Q: A leucine sits on one of this target's strands, among serines and threonines. What is the protein, and what binder faces it?

A: It is a cell surface protein from Bacillota, possibly a single domain, paired with a nanobody. Every structure and every effect on binding here comes from computation, with nothing measured.

Q: These are the sequences, numbered sequentially along each chain.

Target: MKKRSIRTGNLFALLTPVLLICAENPIYAATTQTAGSATVSYHVDPAYQVTIPVDTSMRFNETETSYGNIVVEQAQIEDGKCIQVSLLSDLNLKNSNNSKAVIPYQILAQDEAGSRPFTSAQYTKAGEETPLTIAIKKEDWKKAAAGEYADTVTFTISYVDKSE

Starting nanobody: QVQLVESGGGLVQAGGSLRLSCTASGRGFRILQMAWFRQAPGKEREFLATVIWINGSTYYMDSVKGRFTISRDKGKNTVYLQMDSLKPEDTAVYYCTAIAIIEDPEQYWGQGTQVTVSS

Co-folded model of the target and the binder:
């Protein structure tokens, strides 16, 4: 049986509990980021700017307006896995006083091949971005009744196997 | 094209249960994700729950968490919504949606099924 002689006056050991507490960040030792956020919601008003009391609304008849980027801030992931970002929306800006009055729109992703409707993308590296654009057809602008229009867009973020 | 058909809606007493189903059909597609939305009269369509097809991971809005359960049957291309402890404020048209790939990912919608919860 191994024995240690512990003889020292150890009231200074009480001072070390403060250091042990600071040195012990074991809370992060189980940083099983198992879940992360499952859903990210993004409101339309600031990006689409179709709010009628504001001077900065989308210009009438503009067919494309910059919305912003999906940006991967951190990606420490396994080989063969990816981060899937999906967007769910009925793609209608709804009049606040009459939900049957709508302006249909698209959310477009811009890449090297051009623009296309965005529904889902997969990412593997921090720093990857997808610029998004709100697109409204000229015809649909002309049909719109006056009023404040908005839509709620749901983003989901999942850690999945890469799609082939 | 991909078509989504919901079923299982109806009239139910408060505190009761319903199970909704939605089946995707078409040619040469695969499902990435399916979800349920609802739209109550005079309100915006709202997201309720989603399932990631490949691994079965689920997410719920707080308003339905613990009462509603989304599940899938990959062999039948079918998503389910089990709705328990129904309340009158759950009265809405319930919509199925899917993100599916033929060439590129696209979102598809069902026609909706009415759920009415009486007091």

How do they meet?

A: That leucine is target L88, and nanobody F37, F47, I99 and Q107 gather around it. Nanobody Q33 hydrogen-bonds to target S86 and T156, while CDR2 rests on target S158 and V160. Each round mutates the parent, the best nanobody so far.

Q: Round 1 is Y59V, in CDR2. What happens?

A: Predicted affinity is about the same, so the parent stays. Neither side chain holds a steady contact with the target. Elsewhere, nanobody D104 loses its salt bridge to target R116, at no apparent cost.

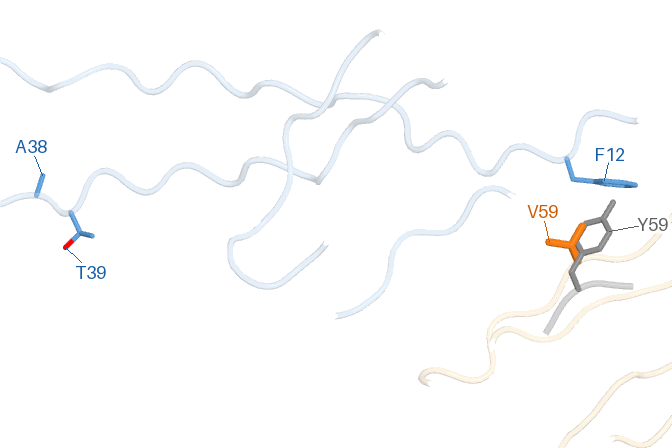
Y59V with target F12, A38 and T39, showing the old side chain in gray, the new in orange and target residues in blue. In every panel, a dashed line is a polar contact in that particular model; a bond that most other predictions lack is treated as absent in the text.

Q: And I54R, also in CDR2?

A: Predicted affinity holds level, and the mutation is left behind. Isoleucine lies against target V160, whereas arginine forms salt bridges with target D161 and E164. Exposed charge pairs may only repay the lost hydrophobic contact.

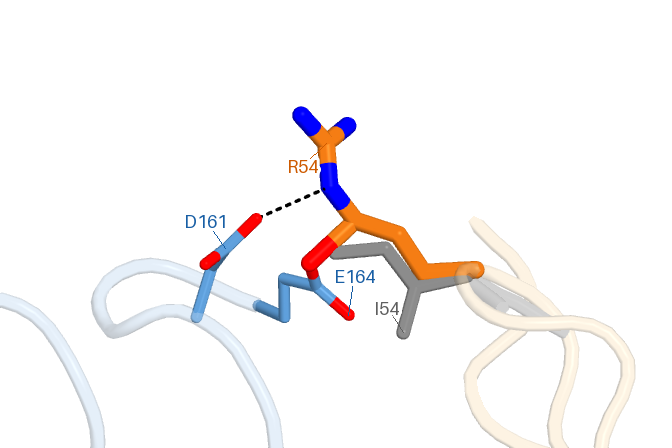
I54R with target D161 and E164, the parent overlaid on the new pose.

Q: Round 3 puts E106R into CDR3.

A: Predicted affinity is far lower. Glutamate only grazes target T119, yet with arginine the nanobody has no reliable placement. So slight a contact does not explain this, though reversing the charge might disturb the loop.

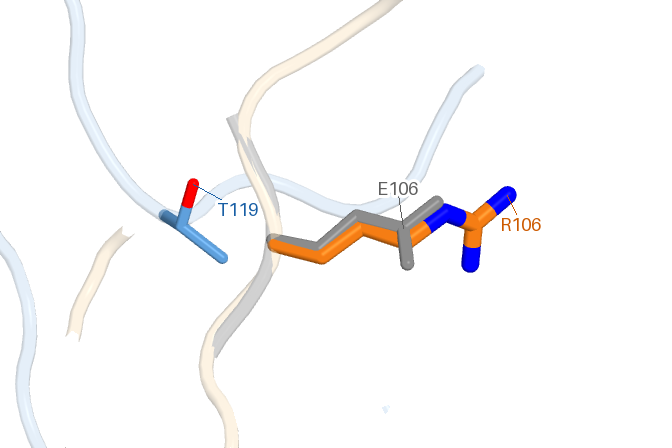
E106R with target T119, overlaid on the parent's pose.

Q: What about R30Q/I99Y?

A: The pair gives much lower predicted affinity and no dependable binding geometry. In the parent, CDR1's R30 brushes target S163 and E164, and CDR3's I99 nestles against target L88 and T119. Tyrosine could crowd that spot, but the two effects cannot be separated.

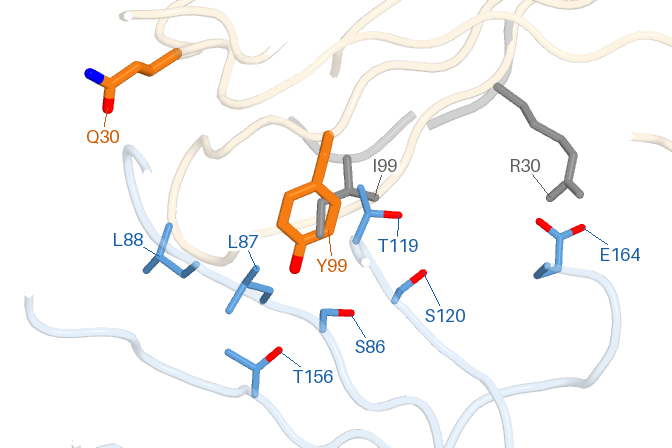
R30Q/I99Y with target S86 to L88, T119, S120, T156 and E164.

Q: Round 5 is I99V alone.

A: Predicted affinity is again far lower, and the pose becomes uncertain. Valine is just one carbon shorter, which suggests that isoleucine's full reach toward target L88 and T119 matters.

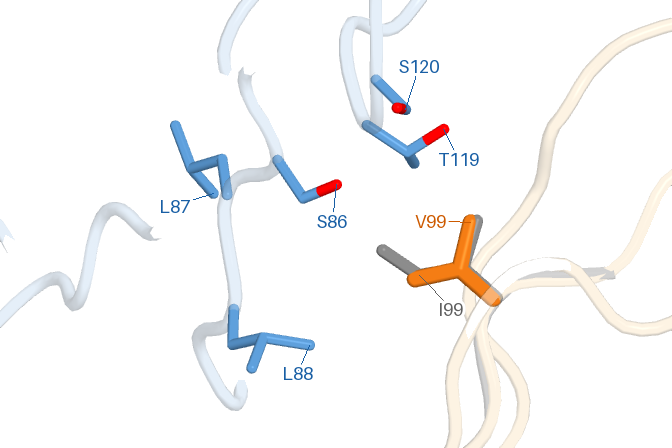
I99V with target S86 to L88, T119 and S120, overlaid on the parent's pose.

Q: How does N55S fare in CDR2?

A: It has lower predicted affinity. Asparagine lightly touches target Y159 and V160, while serine keeps no lasting contact, perhaps being too short to reach the strand.

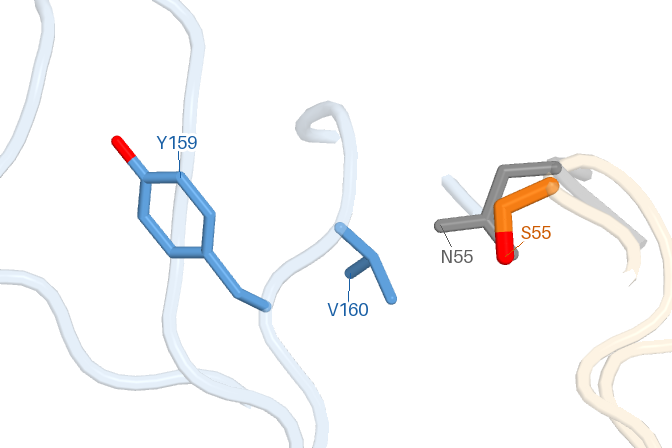
N55S with target Y159 and V160.

Q: Round 7 brings L32N to CDR1.

A: Predicted affinity is much lower, with no trustworthy pose. Leucine only skims target Q84, S120 and S163, so its hydrophobic bulk may serve mainly to support the loop, a job asparagine would do poorly.

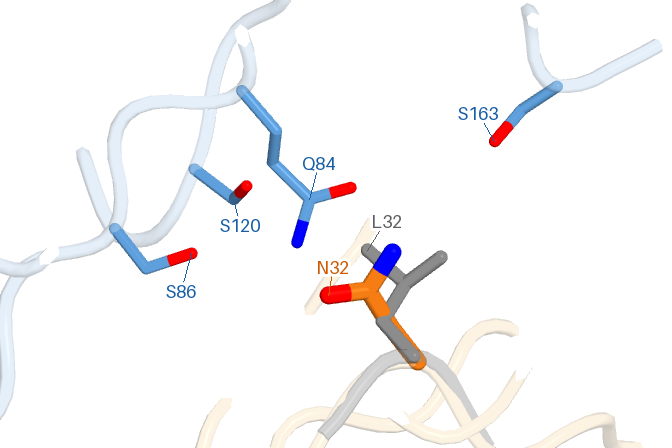
L32N with target Q84, S86, S120 and S163, overlaid on the parent's pose.

Q: What does I99T do?

A: It leaves predicted affinity far lower and the placement unresolved. Threonine branches like isoleucine but is shorter and polar, probably a poor partner for target L88.

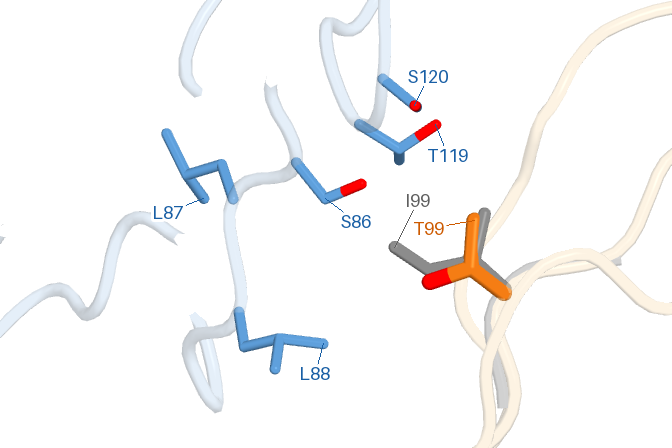
I99T with target S86 to L88, T119 and S120, overlaid on the parent's pose.

Q: Round 9 is T97L, at the base of CDR3.

A: Much lower predicted affinity results. Threonine just reaches target L88, and with leucine no convincing complex forms. There may be no room for a larger side chain there.

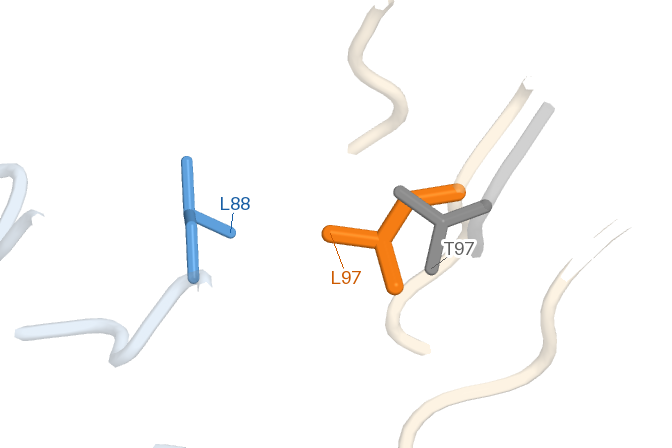
T97L with target L88.

Q: And Q107E, further along CDR3?

A: Predicted affinity is far lower, and the pose is in doubt. Glutamine lies against target L88. Glutamate has nearly the same shape, so the likely trouble is a charge beside that hydrophobic residue, or the loss of a hydrogen-bond donor.

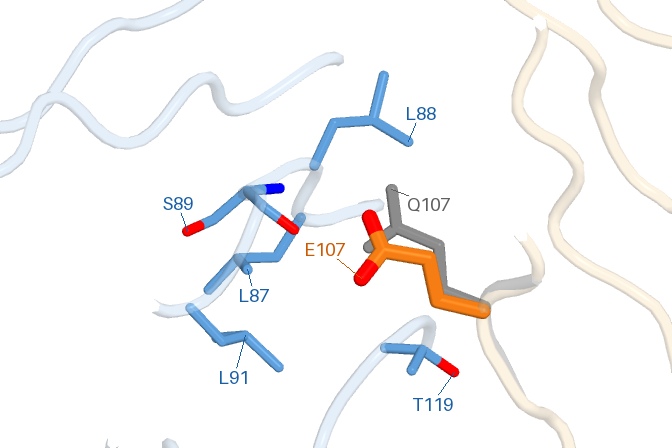
Q107E with target L87 to S89, L91 and T119, overlaid on the parent's pose.

Q: Round 11 is L32I.

A: Predicted affinity is higher, and this becomes the parent. Isoleucine still grazes target Q84 and S120 but no longer S163, so the contacts do not account for the gain. It may brace CDR1 better while keeping the hydrophobic bulk that asparagine lacks.

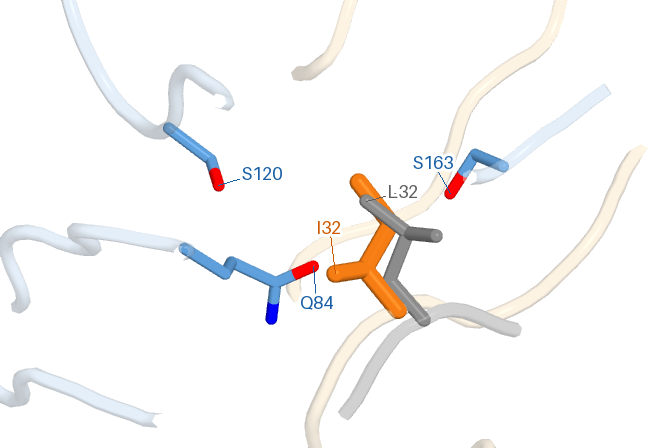
L32I with target Q84, S120 and S163.

Q: What comes of N55D?

A: There is no real change in predicted affinity, so the parent stays. Here N55 hydrogen-bonds to the backbone of target Y159. Aspartate instead bonds to the backbone of target D161 and rests on V160, displacing nanobody I54 from it. Nanobody Q33 and E44 gain hydrogen bonds to target Q84 and T152, but repulsion between the two aspartates may offset these gains.

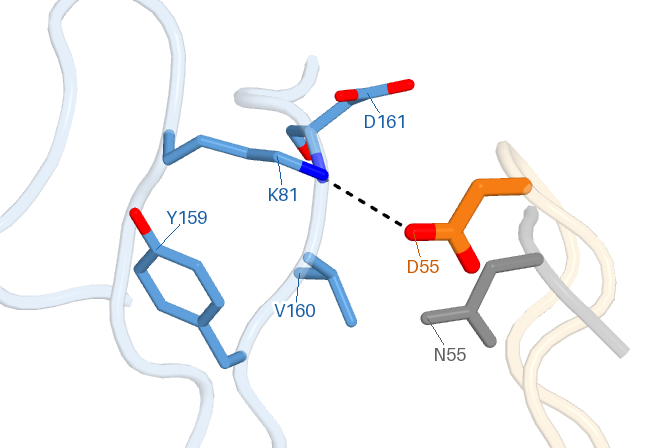
N55D with target K81 and Y159 to D161.

Q: Round 13 combines N55D/Y59V.

A: Together they give higher predicted affinity, and both are carried forward. D55 keeps its backbone bond and packs against target V160 and D161, despite the like charge. Y59 grazes target T156, whereas valine grazes I157 and S158. Nanobody F47 gains contact with target T156, while P105 loses its backbone bond to target T119.

N55D alone is neutral on this parent, so valine makes the difference, perhaps by letting the strand settle closer. Since Y59V is neutral on the starting design, its benefit seems to depend on its companions.

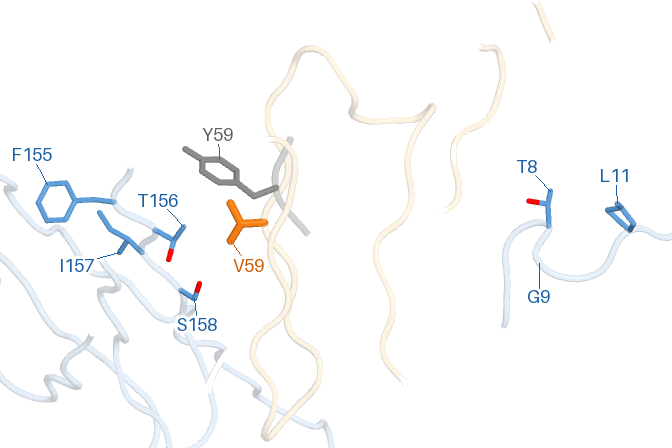
Y59V with target residues including F155 to S158.

Q: How does I54R behave on this parent?

A: This time predicted affinity is lower, and isoleucine stays. I54 now leans on target D161. Arginine reaches past it, bonding to the backbone of target K162, lying along S163 and forming a salt bridge with E164. In neither setting do charge pairs at this probably flexible chain end bring a net gain.

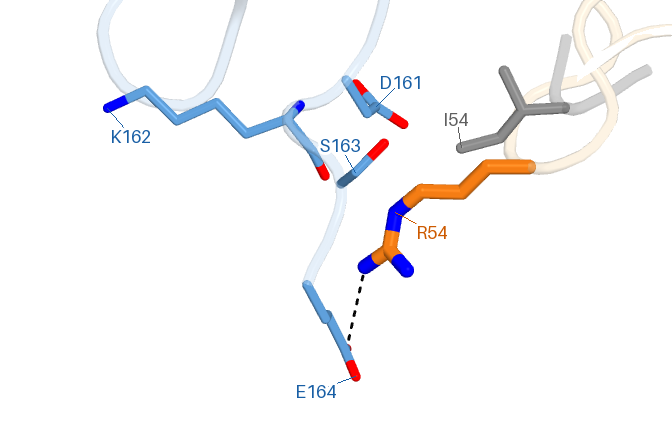
I54R with target D161 to E164.

Q: Round 15 pairs I32A/I99L.

A: Predicted affinity is much lower. Alanine gives up the light contacts with target Q84 and S120, while leucine still meets target L88 and T119. Nanobody W109 also loses a hydrogen bond to the backbone of target S89. Weaker loop support or altered packing could be responsible, and neither mutation is isolated.

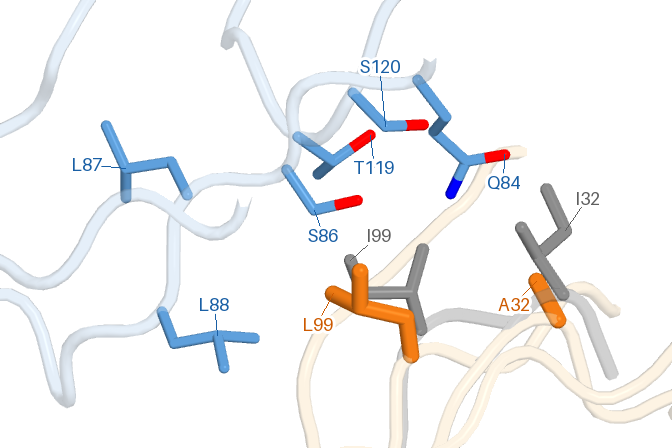
I32A/I99L with target Q84, S86 to L88, T119 and S120.

Q: What about Q107H?

A: Predicted affinity is essentially unchanged, and glutamine is retained. It lies on target L88 and bonds to the backbone of S89. Histidine bonds to the backbone of target L87 and packs against L87 and T119, which nanobody P105 now also meets. Unlike glutamate, both can donate a hydrogen bond while uncharged, which may explain the even trade.

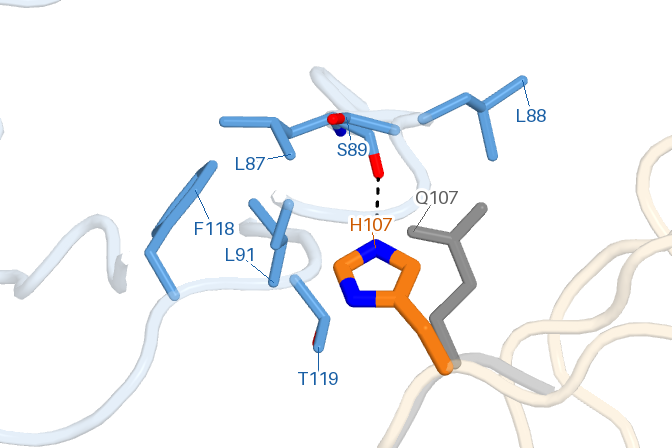
Q107H with target L87 to S89, L91, F118 and T119.

Q: Round 17 is P105E, in CDR3.

A: Predicted affinity is higher, making this the parent. Proline only brushes target T119. Glutamate hydrogen-bonds to target T119 and S120, including the S120 backbone. Those donors suit a carboxylate and plausibly anchor the loop.

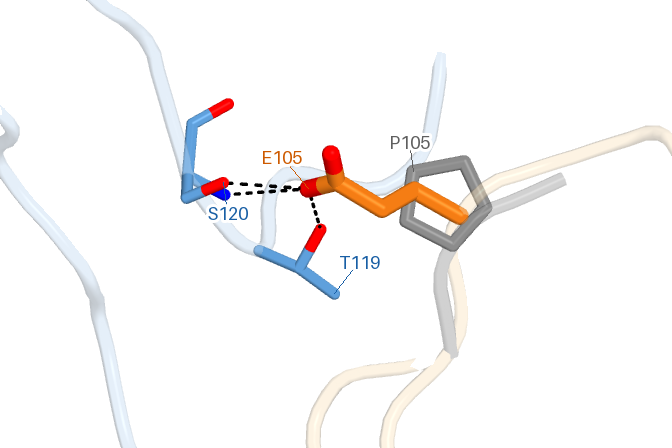
P105E with target T119 and S120.

Q: Which design is best overall?

A: It is L32I/N55D/Y59V/P105E, with a confidently modelled interface and far higher predicted affinity than the start.

Final nanobody: QVQLVESGGGLVQAGGSLRLSCTASGRGFRIIQMAWFRQAPGKEREFLATVIWIDGSTVYMDSVKGRFTISRDKGKNTVYLQMDSLKPEDTAVYYCTAIAIIEDEEQYWGQGTQVTVSS

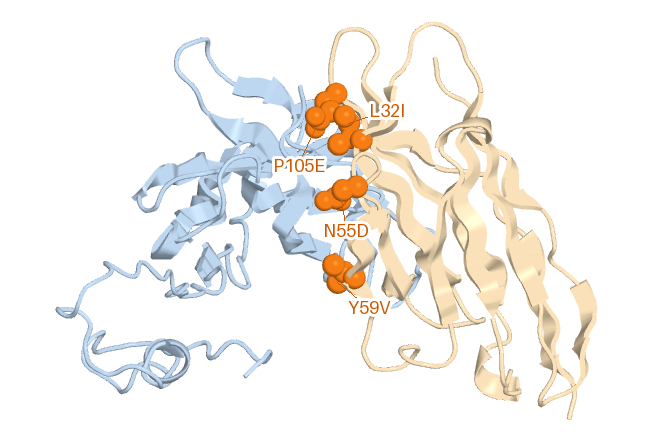
The final complex, with the target pale blue, the nanobody pale orange and the mutated side chains as orange spheres.

Q: What does this target want from a binder?

A: The predictions favor a close fit around target L88, using the nanobody's aromatic F37 and F47, isoleucine at 99 and small T97, with W109 alongside. Nanobody position 107 suits a neutral hydrogen-bond donor, glutamine or histidine.

Polar partners surround that core: nanobody Q33 for target Q84, S86 and T156, and nanobody E105 for target T119 and S120. Along target S158 to D161, the predictions favor isoleucines at nanobody 52 and 54, with D55 accompanied by V59. Isoleucine does best at nanobody 32, despite little direct contact.

They disfavor shortening I99, leucine at 97, glutamate at 107, arginine at 106, asparagine at 32 and serine at 55. Reaching for the target's acidic tail with R54 brings no predicted benefit.